# Recognition of an acidic helical face by a nanobody: a case study

At the center of this site stands an aspartate on a target helix, a fixed negative charge that a binder must answer or avoid. It belongs to an antitoxin epsilon/PezA domain-containing protein from Fusobacteriales, and the sequence below may be one domain of it. The binder is a nanobody, numbered sequentially along the chain shown.

Target sequence: MASLYEINLRREILREKSAEILADYDKYLDENNISYESLNPVRVLEKIISEIYRNIFKPEYETIEKLNEANIKLDLALEVLKKLN

Starting binder sequence: QVQLQESGGGLVQAGDSLRLSCTTSGSRFSSLSLGWFRQAPGEEREFGASITHDGDTDYADSVKGRFTISRDNAKNTVYLQMNSLKAEDTAVYYCAANFTNFPIPASFYRYWGQGTQVTVSS

Predicted structure:
């Protein structure tokens, strides 16, 4: 059973990871002159990542299962961003 | 490129209101999410408020209920309405922008205005 200390450490790591991925996505949009209104296949992933960033310290992320799910989503989002580059 | 210009700062008394403006040049305003940060002397730049390109807002706890961010896409302008000002609100206020629908930590923003001074005397 993971301690609250371990859960909160994972939360901080995931928050930083999500922020870094969103910053990289922002750079992609800027450098490619992509407006927000244009069709972009990763818009759903941007919303998912931002929801993780905003909510990672809320009660819904107090379990290892939820933290693992969040990490999988961030890894998938990162893979999509790599393919765009 | 995105260029940001703040205006509306000044000297006011505690309890007063003040409205800051941030205007962008060019055609990209409707794609931007924008935020206001502030920096008191000797301190790190602090998040104040943000508004996404589709109008969702977020506020730091220290300004919630007193400050309101809004945008006018026809004028390429974002506003910060500051009510019930306190001496602690004294700072240089900076406008920042990104293209995601998500505020990020100050260290990740690439586009900043030059800042406008707000001084609140008691």
């Amino acid at each position: 059973m993971a301690s609250l200390y371990e859960i909160n450490l994972r939360r901080e790591i995931l928050r930083e990871k999500s922020a870094e991925i969103l910053a990289d996505y922002d750079k992609y949009l800027d450098e490619n002159n992509i407006s927000y209104e244009s069709l972009n296949p990763v818009r759903v992933l941007e919303k998912i990542i931002s929801e993780i960033y905003r909510n990672i310290f809320k009660p819904e992320y107090e379990t290892i299962e939820k933290l693992n799910e969040a990490n999988i989503k961030l890894d998938l989002a990162l893979e999509v961003l790599k393919k765009l580059n | 490129q995105v260029q940001l210009q703040e205006s509306g700062g000044g000297l006011v008394q505690a309890g007063d209101s003040l409205r800051l403006s941030c205007t962008t040049s060019g055609s990209r305003f409707s794609s931007l999410s924008l935020g206001w940060f502030r920096q008191a002397p000797g301190e790190e730049r602090e998040f104040g408020a943000s508004i996404t390109h589709d109008g969702d807002t977020d506020y730091a706890d220290s300004v919630k209920g007193r400050f309101t961010i809004s945008r006018d896409n026809a004028k390429n302008t974002v506003y910060l309405q500051m009510n019930s000002l306190k001496a602690e609100d004294t700072a240089v206020y900076y406008c920042a922008a990104n293209f995601t629908n998500f505020p990020i930590p100050a260290s990740f923003y690439r586009y900043w205005g030059q800042g406008t001074q707000v001084t609140v005397s008691s």

The aspartate is Asp30. With Asp26 it forms an acidic patch, bordered by Leu22, Leu29 and the small residues Ala19 and Ala23. Glu46 and Ser50 lie on another helical stretch, and Asn33, Ser35 and Tyr36 in a loop. In the starting model, the binder's Arg28 (CDR1) and Arg110 (CDR3) both formed salt bridges with Asp30, and most other contacts came from CDR3. The structures and the outcomes alike were computed, not measured: each effect was inferred by setting a structure prediction model's assessments of two interfaces side by side.

Candidate 1. The swaps were F99I and I104H, both in CDR3. Relative to the baseline, they were predicted to make the interaction with the target much weaker, so the baseline stayed. Phe99 had lain against the target's Leu29 and Asp30, with a backbone hydrogen bond to Asp26, while Ile104 had covered Leu22. The model could not place either replacement with confidence. Polar histidine was perhaps a poor neighbor for Leu22, but the two effects cannot be separated.

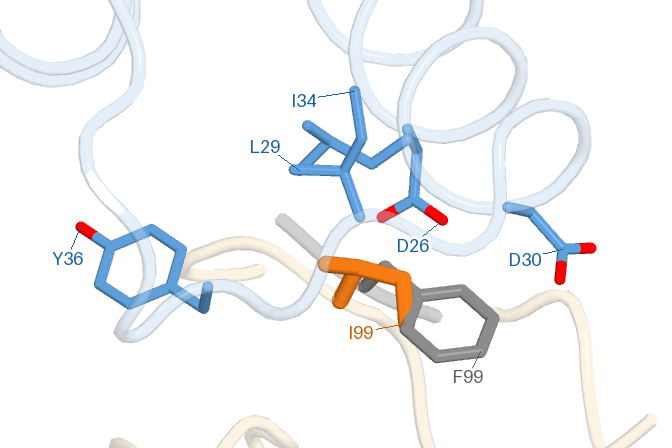
F99I in the binder, with the old side chain in gray, the new one in orange and target residues including Asp26, Leu29 and Asp30 in blue. These views use one predicted model apiece and draw its polar contacts as dashes; the discussion ignores those that don't recur across predictions.

Candidate 2. The swaps were R28E in CDR1 and R110S in CDR3. With both made, the binder was expected to bind the target far worse, and the baseline was kept. Arg28 had paired with Asp30 and rested on Asn33; Arg110 had bridged Asp26 and Asp30 and lain along Lys27. Neither new residue had a reliable position. The likely reason is charge: two positive side chains were lost from an acidic patch, and one became negative.

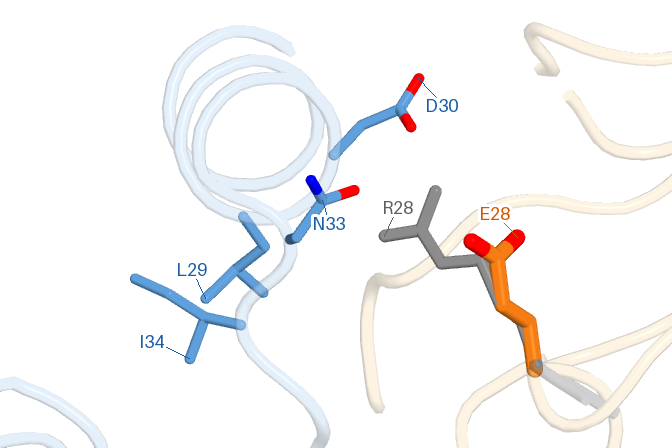
R28E laid onto the earlier design's pose, near the target's Leu29, Asp30 and Asn33.

Candidate 3. The swaps were R28H in CDR1 and F108W in CDR3. Per the model, binding moved sharply downward from the baseline, which remained in place. Arg28 had supplied the salt bridge to Asp30, and Phe108 had sat against Ala19, Glu20 and Ala23. No dependable contacts were modelled for His28 or Trp108. Histidine is mostly uncharged at neutral pH, so it may have answered Asp30 poorly; how much the larger tryptophan contributed is unknown.

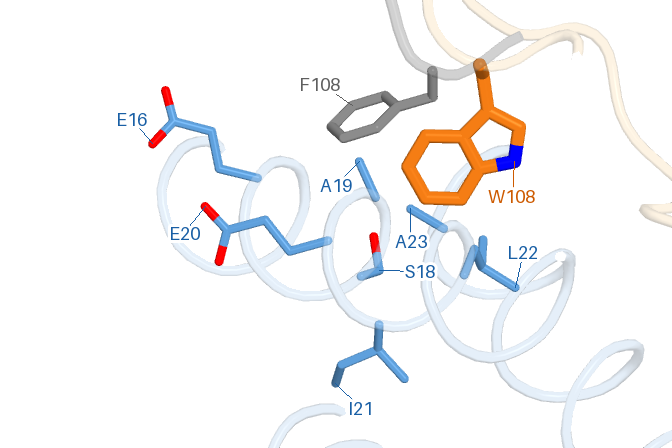
F108W in the binder, near the target's Ala19, Glu20, Leu22 and Ala23.

Candidate 4. The swaps were R110W and Y111L, neighbors in CDR3. This was likely a much poorer binder than the baseline, by prediction, and was not carried forward. Arg110 had held Asp26 and Asp30 through salt bridges, and Tyr111 had made a hydrogen bond to Asp30. The modelled contacts of both replacements were too uncertain to read. Both new side chains are uncharged and mainly hydrophobic, which probably suited the two aspartates badly.

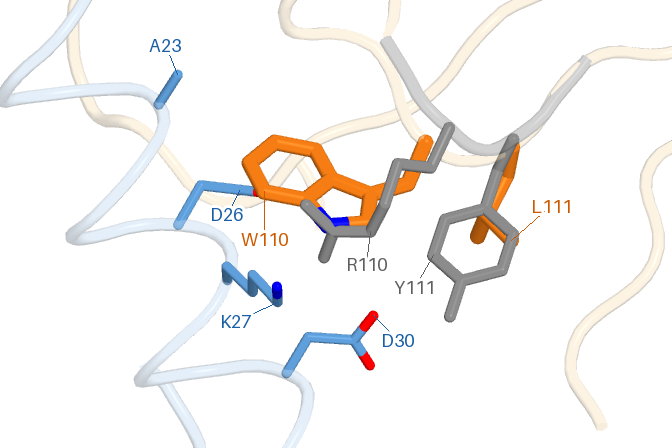
R110W and Y111L laid onto the earlier design's pose, near the target's Asp26, Lys27 and Asp30.

Candidate 5. The swaps were T100S and R110Q, again in CDR3. The candidate was predicted to bind the target far more loosely, leaving the baseline unchanged. Thr100 had touched Tyr25 and Asp26, with a backbone hydrogen bond to the latter, and Arg110 had carried its usual salt bridges. Neither substitute settled into a trustworthy position. Glutamine is polar but has no charge, so it could not have replaced those salt bridges; the effect of the small change to serine remains unresolved.

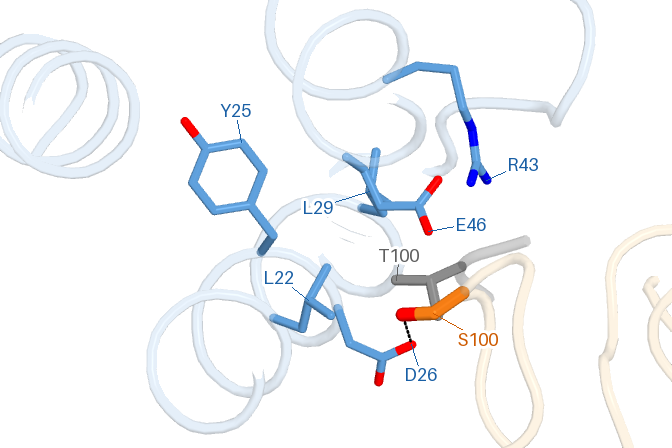
T100S in the binder, near the target's Leu22, Tyr25, Asp26 and Glu46.

Candidate 6. The swaps were T100V and R110M. Relative to the baseline, they were computed to make the interaction much weaker, and the earlier design was retained. The contacts at stake were those of Thr100 with Tyr25 and Asp26, and those of Arg110 with Asp26, Lys27 and Asp30. The model offered no firm placement for valine or methionine. The loss of positive charge at 110 is again a plausible cause, though valine may have contributed.

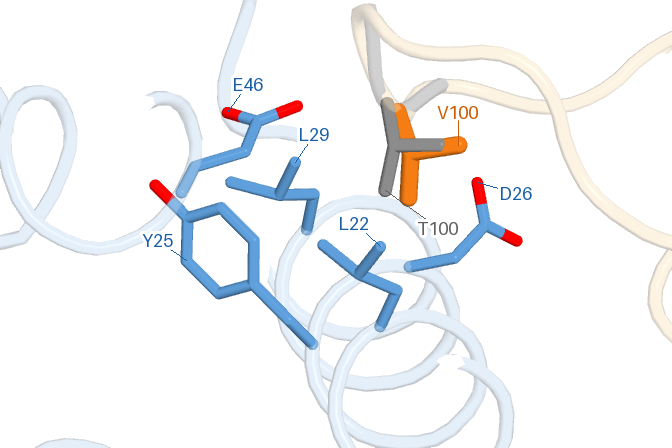
T100V laid onto the earlier design's pose, near the target's Leu22, Tyr25 and Asp26.

Candidate 7. The swaps were R28S in CDR1 and Y111N in CDR3. With both in place, the binder was predicted to bind worse, by a plain rather than a large margin, and the baseline held. Both original residues had engaged Asp30, Arg28 through a salt bridge and Tyr111 through a hydrogen bond. Contacts for Ser28 and Asn111 could not be assigned reliably. Serine is short and neutral, so the lost charge at 28 may have mattered.

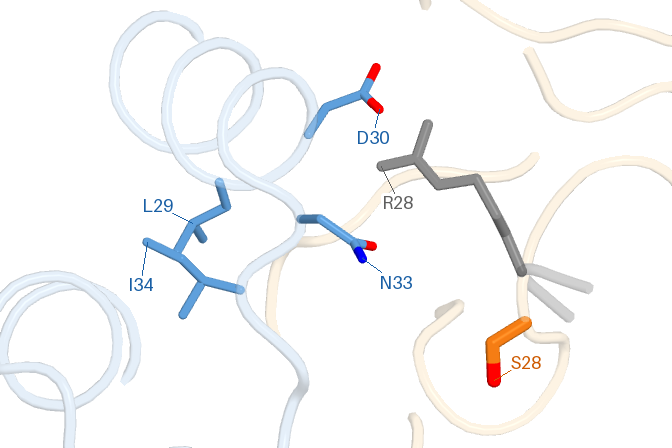
R28S in the binder, near the target's Leu29, Asp30 and Asn33.

Candidate 8. The swaps were R28H in CDR1 and P105L in CDR3. Per the model, binding moved far downward, and the baseline was not replaced. Arg28 had paired with Asp30, while Pro105 had made a modest contact with Ala19. Both new side chains were left without a confident position. The weaker positive character of histidine could explain part of the drop, but the share due to leucine at 105 cannot be told.

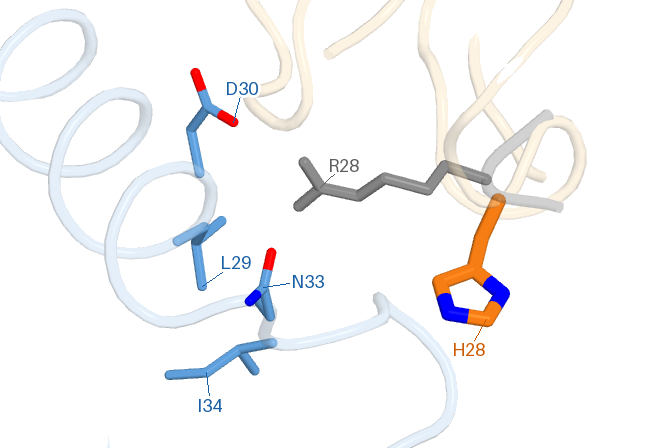
R28H laid onto the earlier design's pose, near the target's Leu29, Asp30 and Asn33.

Candidate 9. The swaps were R28S in CDR1 and D58V in CDR2. This was likely a much poorer binder than the baseline, according to the model, and the baseline stood. Arg28 had its salt bridge to Asp30 to lose; Asp58 had no steady contact with the target. Neither replacement was placed convincingly. The missing charge at 28 is the more visible suspect, but the contacts do not show what D58V did.

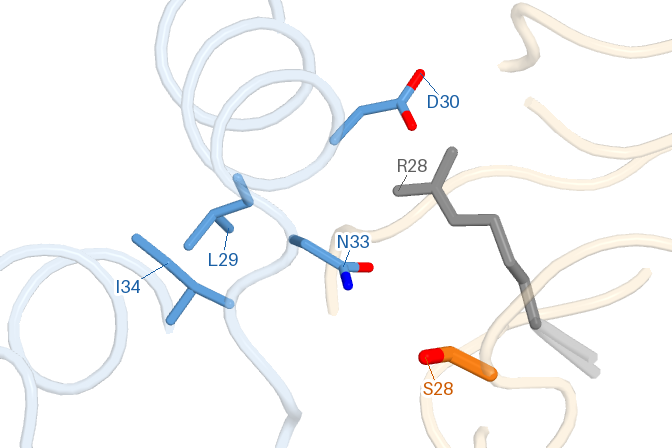
R28S in the binder, near the target's Leu29, Asp30, Asn33 and Ile34.

Candidate 10. The swaps were F99M and Y111D in CDR3. The candidate was predicted to bind the target more loosely, a plain loss, so the baseline persisted. Here the new contacts could be read. Met99 kept the backbone hydrogen bond to Asp26 and still touched Leu29 and Asp30. Tyr111 had offered Asp30 a hydrogen bond, whereas Asp111 placed a like charge near it. That repulsion probably contributed, although F99M was not tested apart.

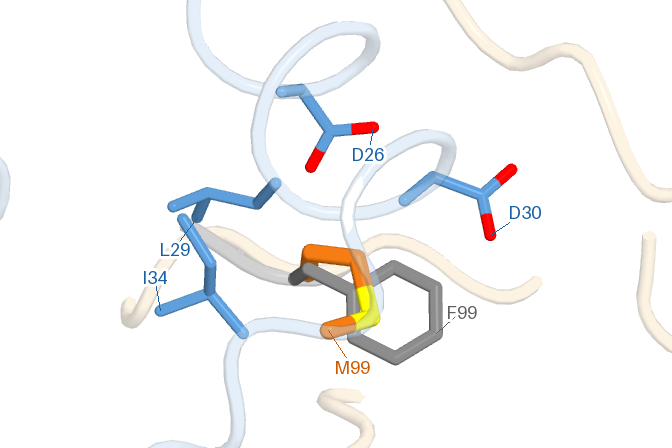
F99M in the binder, near the target's Asp26, Leu29 and Asp30.

Candidate 11. The swaps were S31D in CDR1 and N101R in CDR3. Relative to the baseline, they were predicted to make the interaction stronger, and this design became the new baseline. Ser31 had made only slight contact with Ser35 and Tyr36; Asp31 lay against Ser35 and hydrogen-bonded to the backbone of Tyr36. Asn101 had only a backbone hydrogen bond to Glu46. Arg101 kept it, added a salt bridge to Glu46, and reached Tyr36 and Lys47, despite the like charge of that lysine. The longer, charged arginine plausibly helped, but the two gains came together. Nearby, Thr100 exchanged its contact with Tyr25 and its backbone bond to Asp26 for contact with Leu22, which Phe102 no longer touched.

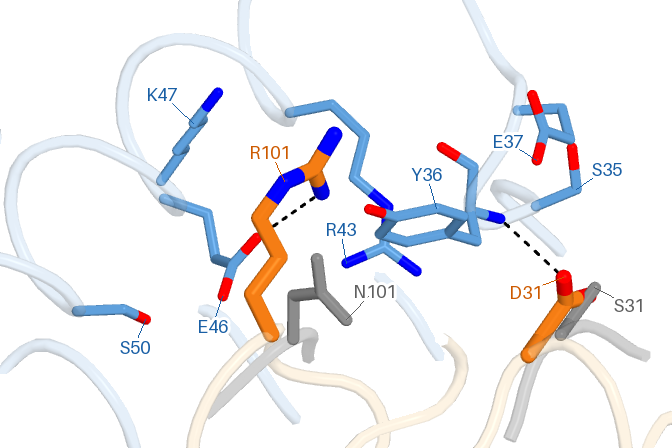
N101R and S31D in the binder, near the target's Ser35, Tyr36, Glu46 and Lys47.

Candidate 12. The swaps were R28T in CDR1 and F99L in CDR3. With these made, the binder was expected to bind far worse, and the design carrying Asp31 and Arg101 remained the baseline. In it, Arg28 bridged Asp30, hydrogen-bonded to that residue's backbone and also bonded to Asn33. Phe99 lay against Asp26, Leu29 and Asp30, with backbone hydrogen bonds to Asp26 and Arg43. The replacements had no clear modelled contacts. Threonine has no charge to offer Asp30, a probable part of the loss.

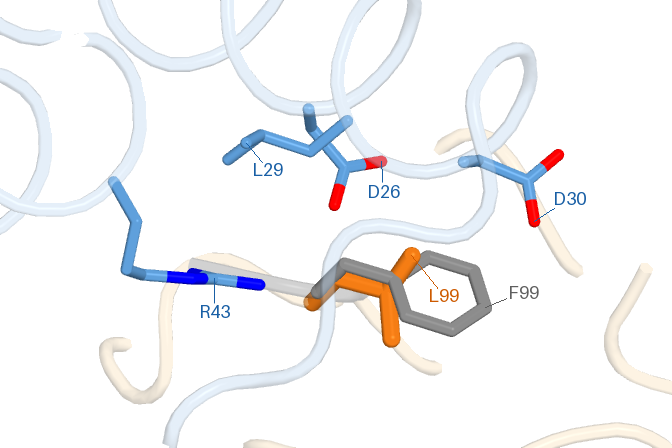
F99L in the binder, near the target's Asp26, Leu29, Asp30 and Arg43.

Candidate 13. The swaps were R28D in CDR1 and P105K in CDR3. Per the model, binding fell steeply relative to the baseline, which was kept. Arg28 had its salt bridge and hydrogen bonds at Asp30 and Asn33, and Pro105 touched Ala19 and Tyr53. Where the new side chains would sit was unclear. An aspartate at 28 would set negative against negative at Asp30, a likely source of trouble; the role of Lys105 stays open.

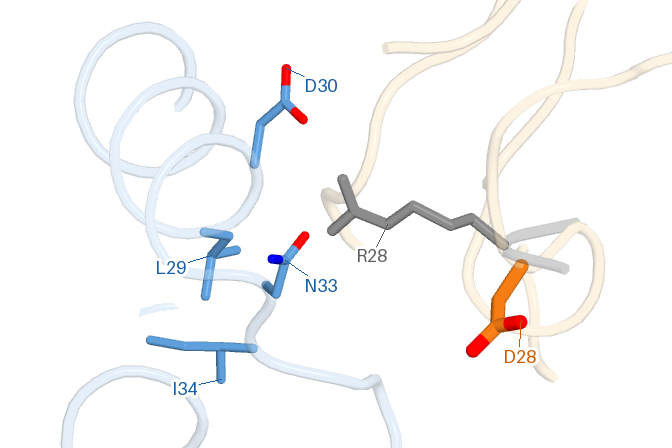
R28D laid onto the earlier design's pose, near the target's Leu29, Asp30 and Asn33.

Candidate 14. The swaps were T100L and F102Y in CDR3. This was likely a better binder than the baseline, by prediction, and it became the baseline in turn. Leu100 touched the same residues as Thr100 had: Leu22, Asp26 and Glu46. Tyr102 kept the contacts of Phe102 with Ser50 and Arg54 but not the one with Glu51, and Phe99 lost contact with Leu29. The contact list therefore does not account for the gain. Leucine's larger hydrophobic side chain may have suited Leu22 better, but F102Y could equally have helped.

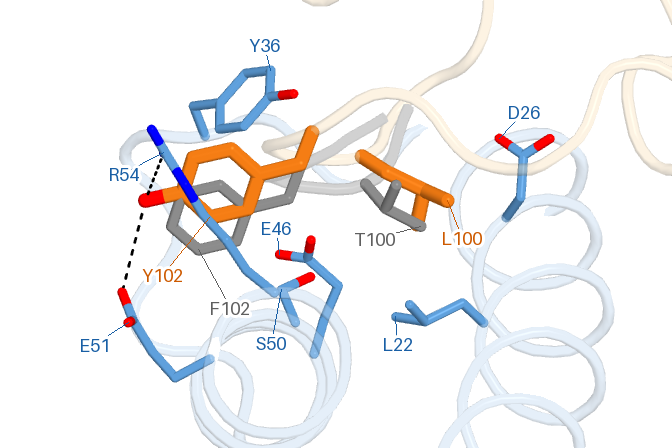
T100L and F102Y in the binder, near the target's Leu22, Glu46, Ser50 and Arg54.

Candidate 15. The swaps were R110E and Y111S in CDR3. The candidate was predicted to bind the target much more loosely, and the baseline with Leu100 and Tyr102 stayed. Arg110 had bridged Asp26 and Asp30 and hydrogen-bonded to the backbone of Asp26, and Tyr111 had hydrogen-bonded to Asp30. Neither new residue was confidently located. Glutamate reverses the charge facing two aspartates, so repulsion is a reasonable inference, with an unknown share from Ser111.

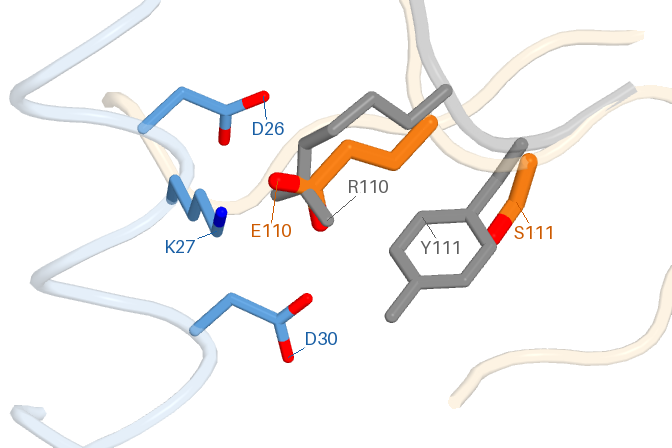
R110E and Y111S laid onto the earlier design's pose, near the target's Asp26, Lys27 and Asp30.

Candidate 16. The swaps were S33N in CDR1 and L100R in CDR3. Relative to the baseline, they were modelled as making the interaction much weaker, and nothing was carried forward. Ser33 had no steady target contact; Leu100 had covered Leu22 and touched Asp26 and Glu46. No interpretable contacts emerged for either replacement. A charged arginine may have been unwelcome against Leu22, yet the nearby acids might have favored it, so the cause remains uncertain.

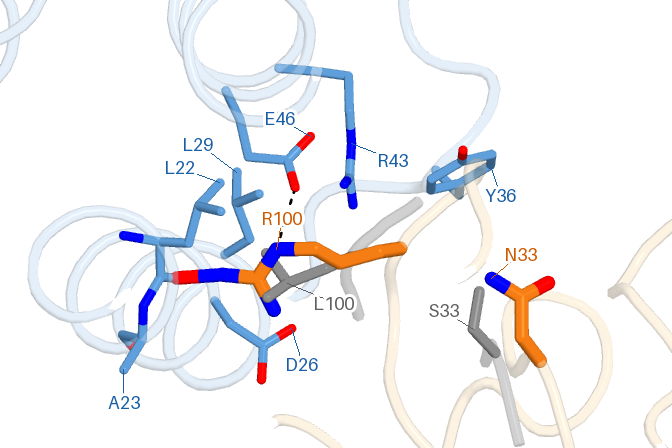
L100R and S33N in the binder, near the target's Leu22, Asp26 and Glu46.

Candidate 17. The swaps were S33N and L100P. With both made, the binder was predicted to bind far worse, and the baseline did not change. The contacts of Leu100 with Leu22, Asp26 and Glu46 were again those at risk, since Ser33 had none that were steady. The model was unsure where Asn33 and Pro100 would lie. Proline is smaller than leucine and may have covered Leu22 less well, but S33N cannot be excluded as a cause.

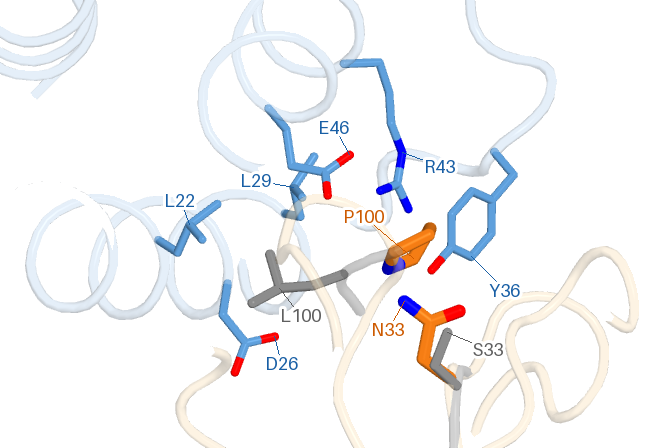
L100P and S33N laid onto the earlier design's pose, near the target's Leu22, Asp26 and Glu46.

Candidate 18. The swaps were F99E and L100I, adjacent in CDR3. Per the model, binding moved a long way downward, and the baseline was retained. Phe99 had touched Asp30 and made backbone hydrogen bonds to Asp26 and Arg43; Leu100 had its contacts with Leu22, Asp26 and Glu46. Neither substitute could be positioned with assurance. Glutamate brought negative charge toward Asp26 and Asp30, a probable penalty, while the effect of the subtler L100I was hidden.

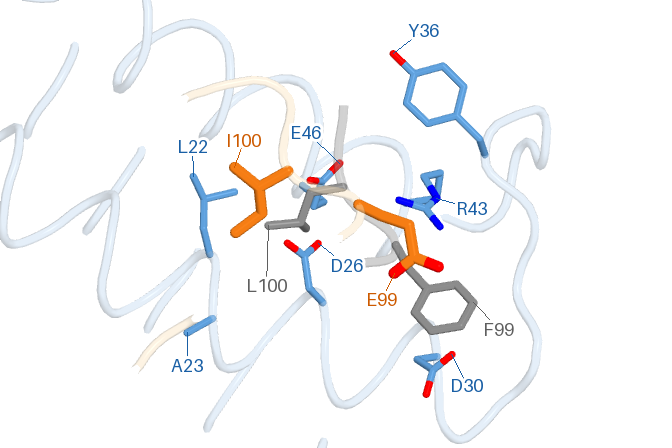
L100I and F99E in the binder, near the target's Leu22, Asp26, Asp30 and Glu46.

Candidate 19. The swaps were R28K and S33N, both in CDR1. This was likely a much poorer binder than the baseline, by prediction, and was set aside. Lys28 kept the salt bridge to Asp30 and the hydrogen bond to its backbone but lost the bond to Asn33; Asn33 of the binder, like Ser33, had no steady contact. The whole pose shifted. Leu100 left Leu22, Tyr102 left Ser50, Asp31 left Ser35, and Arg101 came near the like charge of Arg43. Phe99 regained Leu29, and Tyr102 gained a backbone hydrogen bond to Glu46. These losses fit the drop, but what caused the shift is not evident.

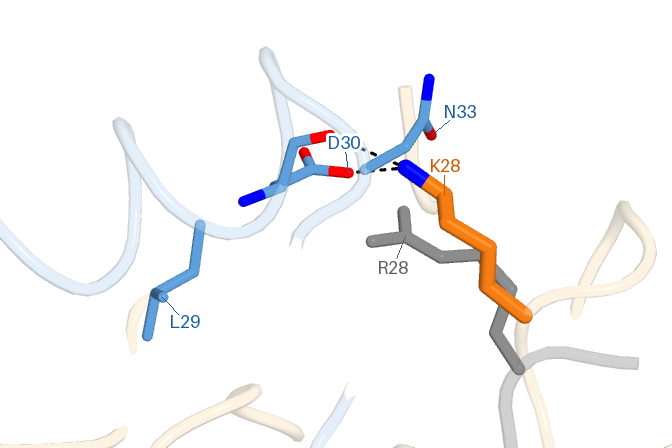
R28K in the binder, near the target's Leu29, Asp30 and Asn33.

The best design overall was therefore the one from candidate 14, carrying S31D, T100L, N101R and F102Y. It was predicted to be a far better binder than the start, with a confidently modelled interface.

Final binder sequence: QVQLQESGGGLVQAGDSLRLSCTTSGSRFSDLSLGWFRQAPGEEREFGASITHDGDTDYADSVKGRFTISRDNAKNTVYLQMNSLKAEDTAVYYCAANFLRYPIPASFYRYWGQGTQVTVSS

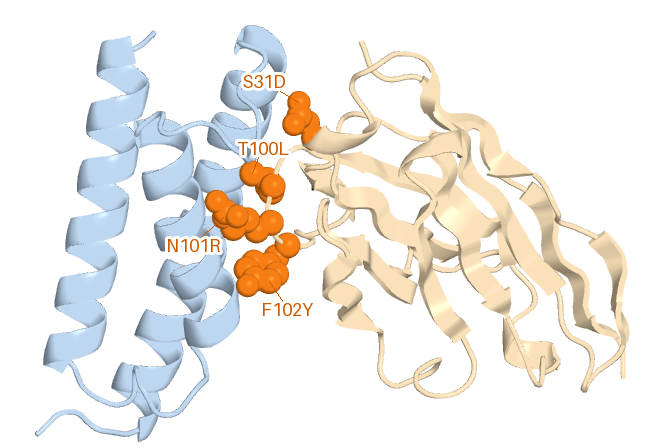
The whole final complex, with the target in pale blue, the binder in pale orange and the side chains that differ from the start as orange spheres.

What this target wants from a binder, so far as the predictions show, is first an answer to Asp26 and Asp30. They favor arginine at binder positions 28 and 110. Every replacement tried at either position lost, whether neutral, negative or, at 28, histidine or lysine. Each came with a second swap, so the evidence is consistent rather than isolated. Tyrosine at 111 was also favored, as a hydrogen-bonding partner for Asp30; leucine, asparagine, aspartate and serine all appeared in losing pairs. Negative side chains facing this patch are best avoided.

Phenylalanine at 99 was favored over isoleucine, methionine, leucine and glutamate, again only in paired tests. At 100, leucine beside Leu22 belonged to a winning pair, while serine, valine, arginine, proline and isoleucine belonged to losing ones. Around Glu46, Tyr36 and Ser50, the predictions favored a long, positive arginine at 101 and an aromatic tyrosine at 102, with aspartate at 31 near Ser35. The separate worth of each is unknown.

Near Ala19, Ala23 and Leu22, the existing Phe108, Pro105 and Ile104 were the safer choices, though their few alternatives were never tested alone. The same caution applies to Ser33 and Asp58, which had no steady target contact yet whose swaps appeared only in losing candidates. Whether any of these designs binds in reality remains unknown.